# Side-chain recognition between a minibinder and a plant GH16 domain

The target was the GH16 domain of probable xyloglucan endotransglucosylase/hydrolase protein 30 from Arabidopsis thaliana.

Target sequence: FTNLNTLSFEESLSPLFGDANLVRSPDDLSVRLLLDRYTGSGFISSNMYQHGFYSSMIKLPADYTAGVVVAFYTSNGDVFEKTHDELDIEFLGNIKGKPWRFQTNLYGNGSTHRGREERYRLWFDPSKEFHRYSILWTPHKIIFWVDDVPIREVIRNDAMGADYPAKPMALYATIWDASDWATSGGKYKANYKFAPFVAEF

Starting minibinder sequence: SKPRMIIVFLDGLSEEEIDEVIKSLVQFLRENGPPTAFAIEDGKLVVYELDENGNVVDRYVKEEIPR

Modelled complex:
């Protein structure tokens, strides 16, 4: 392994929703996802992969972000609605003076009632500069990284049964209004005076 | 500029080939981000914030946030 494939948006990614709020760089090597009062936005990989390493530099919206969720995740829920697999990195916005919250999760075979969420405090402000977030998925383990720190490792074992992701998945990224739950259980809603909210990939 | 997003396909690789790829991915992560000091202390992941002279100025313990 001597080279990582570089991906242009046009070669490997497609708009998922909110096309008007998905802004590609002129060289097509970076994307800005916007959320405004009309819609959020997102993209999806053109292919599905059976095991992979998925990595992105991400810079989050600054200032007041209550209610806003940014997600970077793998899923096959568009194909396997009742039995989907999923690996999540999620950022939950916050009120002024409080940091973005960071969370990981996984589902295998539709086990959405057996969520394996973990929430973490980041040691940096993810809105001030880009940081790298990565997911490794192999037949026997999953690793989540923040920059070069392996923050979570999930070793496949018999106790998980079918709850370990085992079917091809696509890569997704989204920004959307999760005012119903994201900040203090939905107490603080998105404030569109601060729109557009911009997540940079 | 360089692309910020990378996908590496692992299908069809043996366990040994995957292990070698993981070594390269770890090296990639160390080379393509800010240096981070971390350790396992009493079974918990600890991340250290360092100043420009290498002195510890803060310490963060990974913990799950209650619901």
């Amino acid at each position: 392994f001597t080279n990582l494939n570089t991906l242009s948006f046009e070669e490997s990614l497609s708009p998922l929703f909110g096309d008007a709020n998905l802004v590609r760089s002129p060289d097509d090597l970076s994307v800005r996802l916007l959320l405004d009062r009309y819609t959020g936005s997102g993209f999806i990989s053109s292919n599905m992969y059976q095991h992979g390493f998925y990595s992105s530099m991400i810079k989050l919206p600054a200032d007041y972000t209550a209610g806003v969720v940014v997600a970077f995740y793998t899923s096959n829920g568009d194909v396997f609605e009742k039995t989907h697999d999923e690996l999540d990195i999620e950022f939950l916005g916050n009120i002024k003076g409080k940091p973005w919250r960071f969370q990981t999760n996984l589902y295998g075979n539709g086990s959405t009632h057996r969520g394996r969420e973990e929430r973490y405090r980041l040691w940096f402000d993810p809105s001030k500069e880009f940081h790298r977030y990565s997911i490794l998925w192999t037949p026997h383990k999953i690793i989540f990284w923040v920059d070069d720190v392996p923050i979570r490792e999930v070793i496949r074992n018999d106790a998980m049964g079918a709850d370990y992701p085992a079917k091809p998945m696509a890569l997704y990224a989204t920004i959307w209004d999760a005012s119903d739950w994201a900040t203090s259980g939905g107490k603080y809603k998105a404030n569109y005076k601060f729109a557009p909210f911009v997540a940079e990939f | 500029s360089k692309p910020r997003m990378i996908i590496v396909f692992l299908d069809g690789l043996s366990e040994e080939e995957i292990d070698e790829v993981i070594k390269s991915l770890v090296q990639f992560l160390r080379e393509n981000g800010p240096p981070t000091a971390f350790a396992i202390e009493d079974g918990k992941l600890v991340v250290y914030e360092l100043d420009e002279n290498g002195n510890v100025v803060d310490r963060y313990v990974k913990e799950e946030i209650p619901r």

All structures and changes in binding described here came from calculation, not from measurement.

## The first strand and the helix

In round 1, M5E+F28V made predicted binding far weaker than that of the starting design. Binder M5, on the first strand, had lain among target L13, F43, S56 and F201, while F28, on the binder's helix, had rested against target L4 and R132. The variant could not be placed reliably on the target. Burying a charge and removing an aromatic ring were both plausible costs.

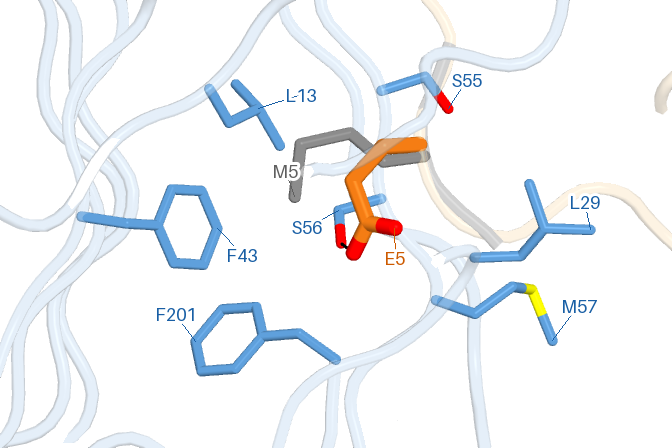
M5E among target L13, F43, S56 and F201, with the old side chain in gray, the new one in orange and target residues in blue. Only one of the repeated predictions is pictured each time, with dashes for its possible hydrogen bonds; the discussion ignores those that don't recur across predictions.

Round 2 tested E15D+L25I, and predicted binding was improved. On the binder's helix, E15 had lacked a steady partner, whereas the shorter aspartate formed a hydrogen bond to target H140. The isoleucine at position 25 kept the contact with target F53 and exchanged F1 for W145. Either the polar bond or the altered packing could have helped, and the double variant became the incumbent.

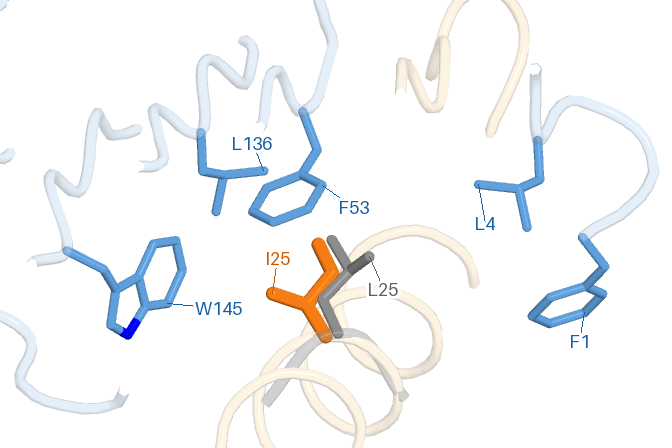
L25I beside target F1, F53 and W145.

L10Y+I18E, in round 3, left predicted binding essentially unchanged. In the loop after the first strand, the tyrosine preserved the backbone hydrogen bond to target H51 and reached additionally to L4, F53 and L136. On the helix, the glutamate traded nonpolar packing against target T138 and P139 for hydrogen bonds to T138 and H140, while binder D15 lost its own bond to that histidine. Gains and losses may have cancelled, and the incumbent stayed.

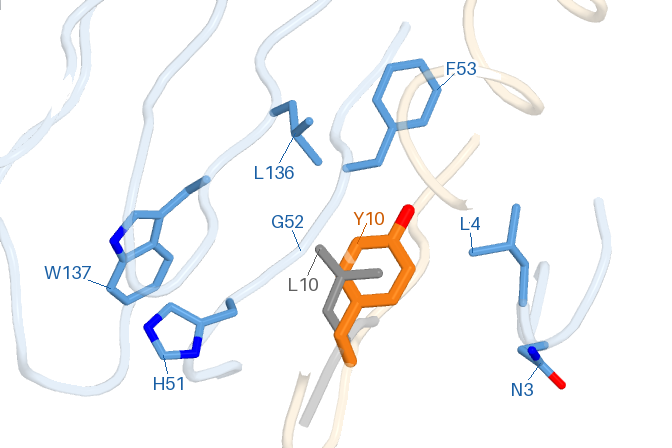
L10Y near target L4, H51, G52, F53 and L136.

## The strands and their nonpolar partners

In round 4, V8L+T36L was strongly favored by the calculation. The longer side chain at binder position 8 added target F1 to its contacts with L4 and F53. On the second strand, the leucine at position 36 gave up threonine's hydrogen bonds to target D148 and its contact with V149, but stayed against W123, whose indole ring may suit a wholly nonpolar neighbor. This round alone could not divide the credit. Both substitutions were carried forward.

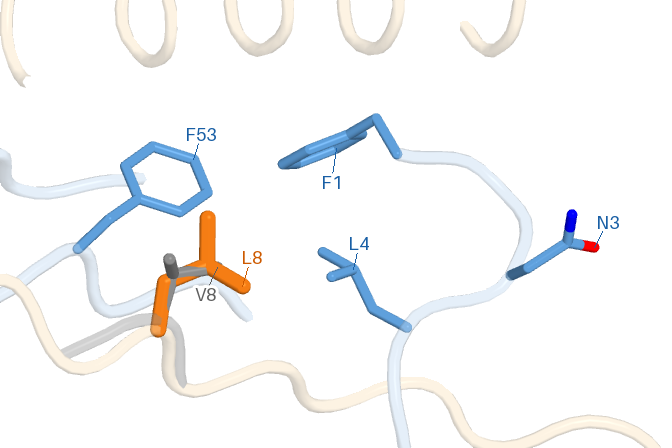
V8L beside target F1, L4 and F53.

Predicted binding was reduced by M5Q+F38L in round 5, and the pair was dropped. The glutamine formed a hydrogen bond to target S56 but lost methionine's contact with F43. On the second strand, binder F38 had covered target D148, V149 and P150, whereas leucine reached only V149. The new hydrogen bond apparently did not repay the combined loss of nonpolar packing.

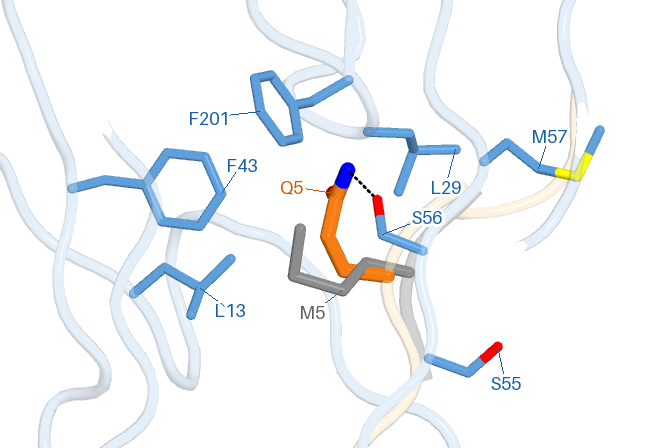
M5Q among target L13, F43, S56 and F201.

Round 6 introduced V47I+I65L, which gave weaker predicted binding and was not kept. On the binder's third strand, position 47 met target W123 and V149 with either side chain. In the C-terminal tail, the leucine at position 65 retained the backbone bond to target R119 and the packing along R119 to R121, but no longer touched R101. Both changes preserved hydrophobic character, so shape probably mattered at one or both sites.

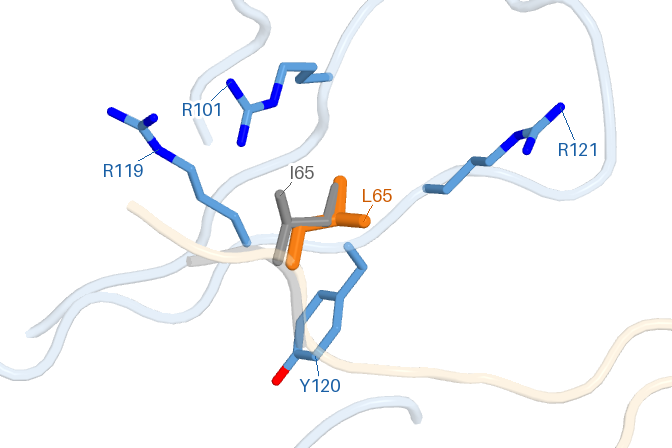
I65L alongside target R101, R119, Y120 and R121.

With I7Y+L45F in round 7, predicted binding was much weaker, and the incumbent stood. The tyrosine lost isoleucine's contact with target L171 and made backbone bonds to N5. Nearby, binder M5 left target F201, and binder L10 lost its backbone bond to target H51. On the third strand, the phenylalanine kept target V149 but not I151. One or both rings may have been too bulky for the original seating of the strands.

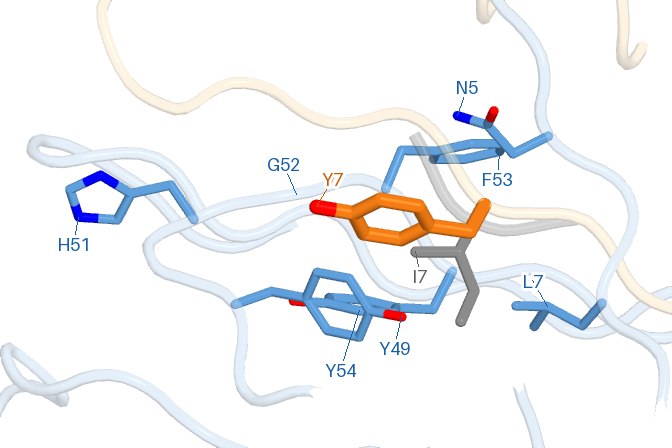
I7Y near target N5, L7, Y49 and Y54.

The calculation was about indifferent to L8V+E64K in round 8. Valine touched target F1, L4 and F53 just as leucine had. In the binder's tail, E64 had sat close to the like charge of target E118, and lysine turned this into a salt bridge while also contacting target Y120. Such pairs often contribute little in flexible loops, where water competes for the charges, and that may have applied here. Neither substitution was retained.

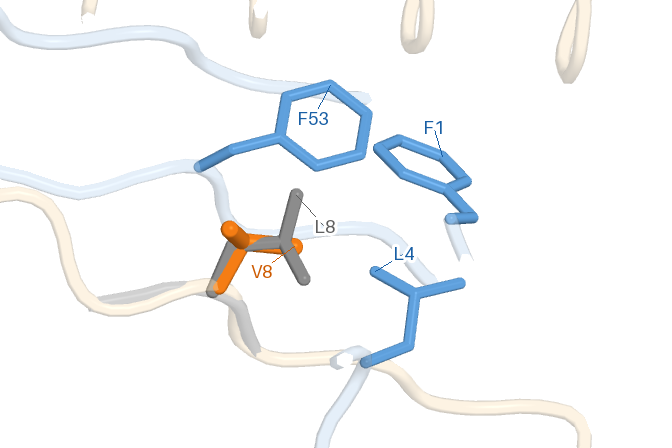
L8V against target F1, L4 and F53.

Round 9 tested I7M alone, and predicted binding was slightly stronger. Methionine kept the first strand's contacts with target L7, Y54 and L171 while giving up Y49, and binder D11 gained a backbone hydrogen bond to target Q50. A flexible, unbranched side chain may have let the strand settle a little better than isoleucine or the bulkier tyrosine did. This variant became the incumbent.

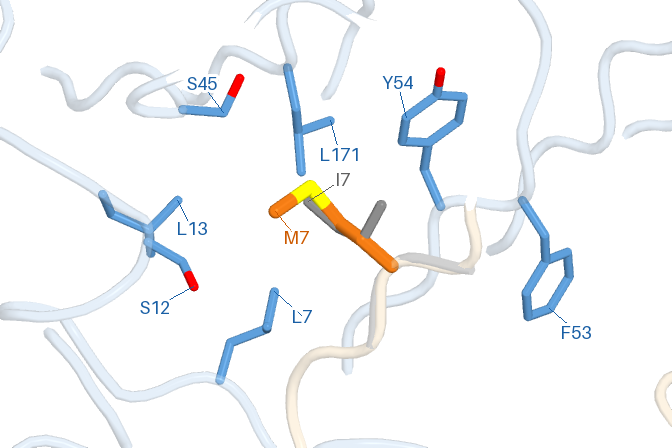
I7M among target L7, Y54 and L171.

## The surfaces around target W123 and F1

E49W+K62L was disfavored by the calculation in round 10 and set aside. The tryptophan, on the third strand, lay against target W123 as the glutamate had. The leucine, in the tail, added W123 to its packing against target Y120 and I151, but could not replace lysine's hydrogen bond to the I151 backbone. Binder M7 also lost target L171. Extra hydrophobic surface seemed to be poor compensation for these losses.

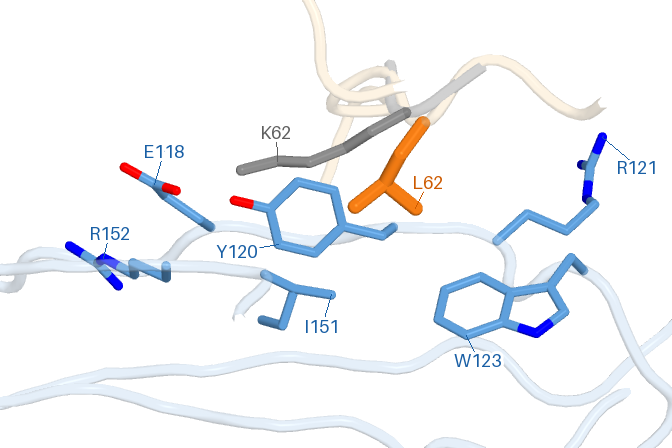
K62L near target Y120, W123 and I151.

In round 11, L8V by itself made no appreciable difference to predicted binding, so the incumbent kept leucine. Valine lost target F1 but preserved the packing against L4 and F53 and the backbone bond to F53. Since position 8 accepted either residue, the large gain in round 4 probably owed more to T36L.

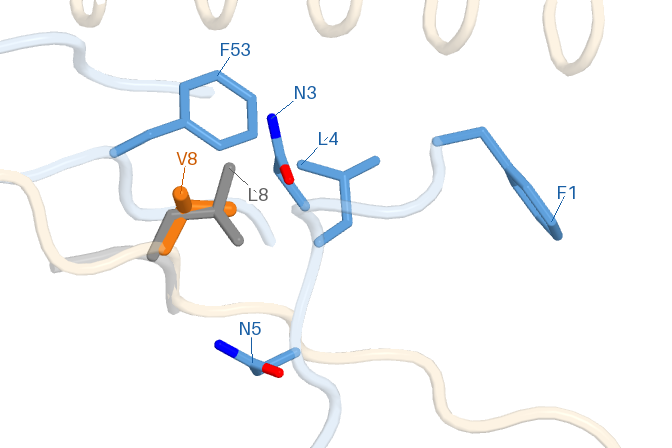
L8V with target F1, L4, N5 and F53.

Round 12 combined S24E+V47I and reduced predicted binding. On the helix, serine had simply touched target F1, whereas glutamate also formed hydrogen bonds to the backbone of F1 and T2. The isoleucine kept valine's partners, target W123 and V149. Elsewhere, binder M5 and M7 lost target F201 and L171, respectively. The contacts at the substituted sites did not explain the decline, and neither change was kept.

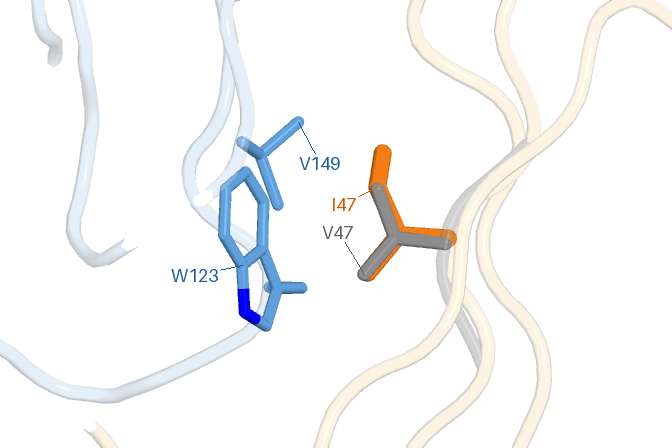
V47I against target W123 and V149.

## The loops and the edges of the interface

L8V+I65L, in round 13, was strongly disfavored by the calculation and discarded. Valine retained the contacts of binder position 8. The leucine in the tail, however, lost the backbone bond to target R119 and the packing against R101, Y120 and R121, touching only R119. Because L8V alone had been neutral, I65L was the likelier cause. Isoleucine's β-branch favors an extended backbone and may have helped align the tail, a reading also consistent with round 6.

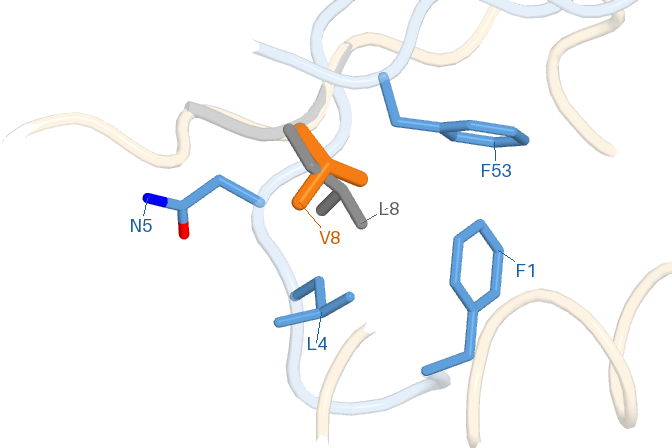
L8V beside target F1, L4, N5 and F53.

For P3E+L10H in round 14, predicted binding was weaker than the incumbent's. Binder position 3, in the N-terminal loop, kept its backbone hydrogen bond to target R132, but neighboring binder R4 lost its own, along with its packing against target F201. The histidine bonded to the backbone of target G52 and W137, while the main-chain pairing with H51 disappeared. Either end of the first strand may have loosened, and the pair was dropped.

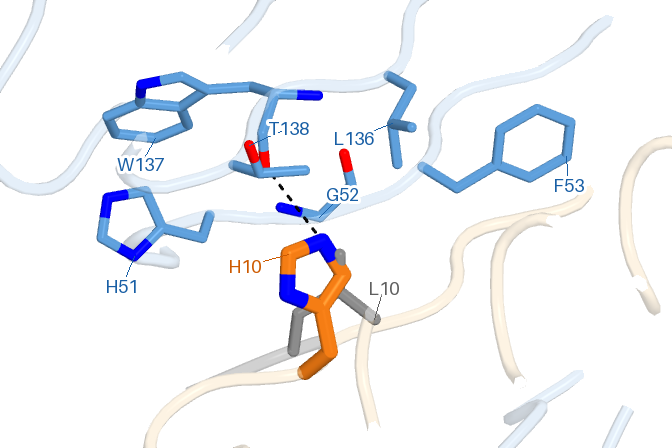
L10H near target H51, G52, W137 and T138.

Round 15 tested S24E+E49F, and predicted binding was greatly reduced. The glutamate touched target F1 without the hydrogen bonds seen in round 12, and the phenylalanine took over the contact with target W123. Binder P3 and R4 lost their backbone bonds to target R132, but the local contacts offered no clear reason for so large an effect. The incumbent remained.

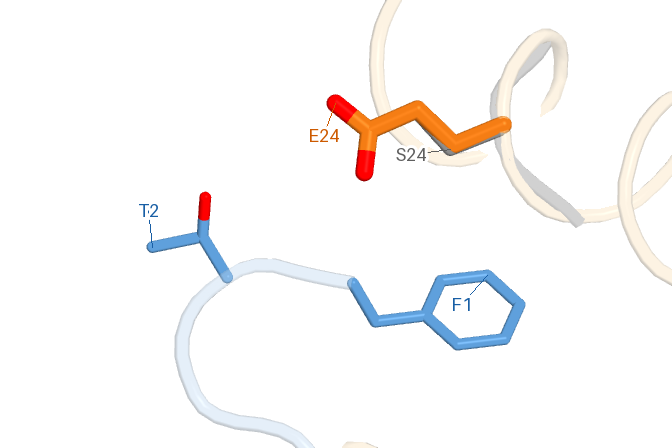
S24E next to target F1 and T2.

D11W+R67T gave weaker predicted binding in round 16 and was not carried forward. In the loop after the first strand, tryptophan still touched target Q50 but lacked the backbone hydrogen bond made by the aspartate. At the binder's C-terminus, threonine kept target R119 but lost arginine's packing against E117 and its bond to that residue's backbone. Either lost attachment could have accounted for the result.

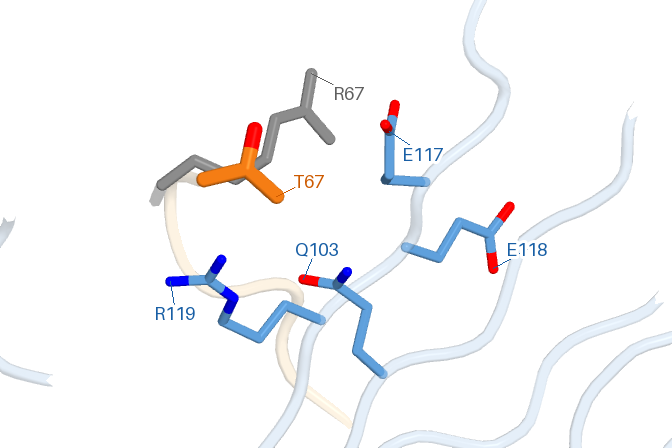
R67T near target E117 and R119.

In round 17, F9D+F38L made predicted binding far weaker. Aspartate remained next to target Y49 but offered a small charged group where the first strand had presented an aromatic ring. The leucine again reached only target V149, losing D148 and P150. Reduced aromatic packing was a likely cost, although the two sites could not be judged separately, and neither substitution was kept.

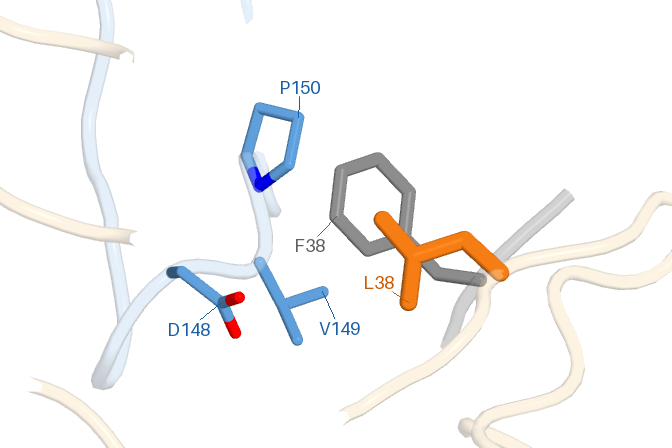
F38L beside target D148, V149 and P150.

## The whole interface

The best design of the series was the incumbent from round 9, which carried I7M+V8L+E15D+L25I+T36L. Its predicted binding was far stronger than that of the start, and its interface was modelled with confidence.

Final sequence: SKPRMIMLFLDGLSDEEIDEVIKSIVQFLRENGPPLAFAIEDGKLVVYELDENGNVVDRYVKEEIPR

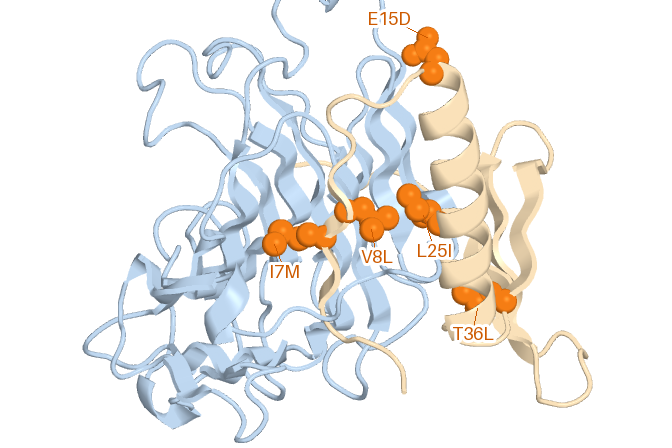
The final complex, with the target in pale blue, the binder in pale orange and the side chains that differ from the start as orange spheres.

The predictions favored a binder whose residues 4 to 11 paired their backbone with the target segment from Q50 to M57 and presented nonpolar side chains along the strand. That meant methionine at position 5, methionine slightly ahead of isoleucine at 7, leucine or valine at 8, and phenylalanine at 9. On the helix, aspartate at 15 and isoleucine at 25 were favored as a pair, the first facing target H140 and the second F53 and W145.

A second patch, around target W123 and V149 to I151, was best served by binder L36, F38, L45 and V47, with leucine at 36 the likeliest source of the largest predicted gain. In the binder's tail, the calculation preferred isoleucine at 65, and the best design kept the long side chains of K62 and R67 bonded to the target backbone.

The changes to avoid were inferred mostly from paired substitutions and were therefore less certain individually. Disfavored variants put polar or charged groups at binder positions 5 or 9, shrank the rings at 28 or 38, added aromatic bulk at 7, 11, 45 or 49, or carried S24E, V47I or I65L. New hydrogen bonds and salt bridges did not reliably improve predicted binding, which tended to be strongest when well-fitted nonpolar side chains accompanied intact backbone pairing.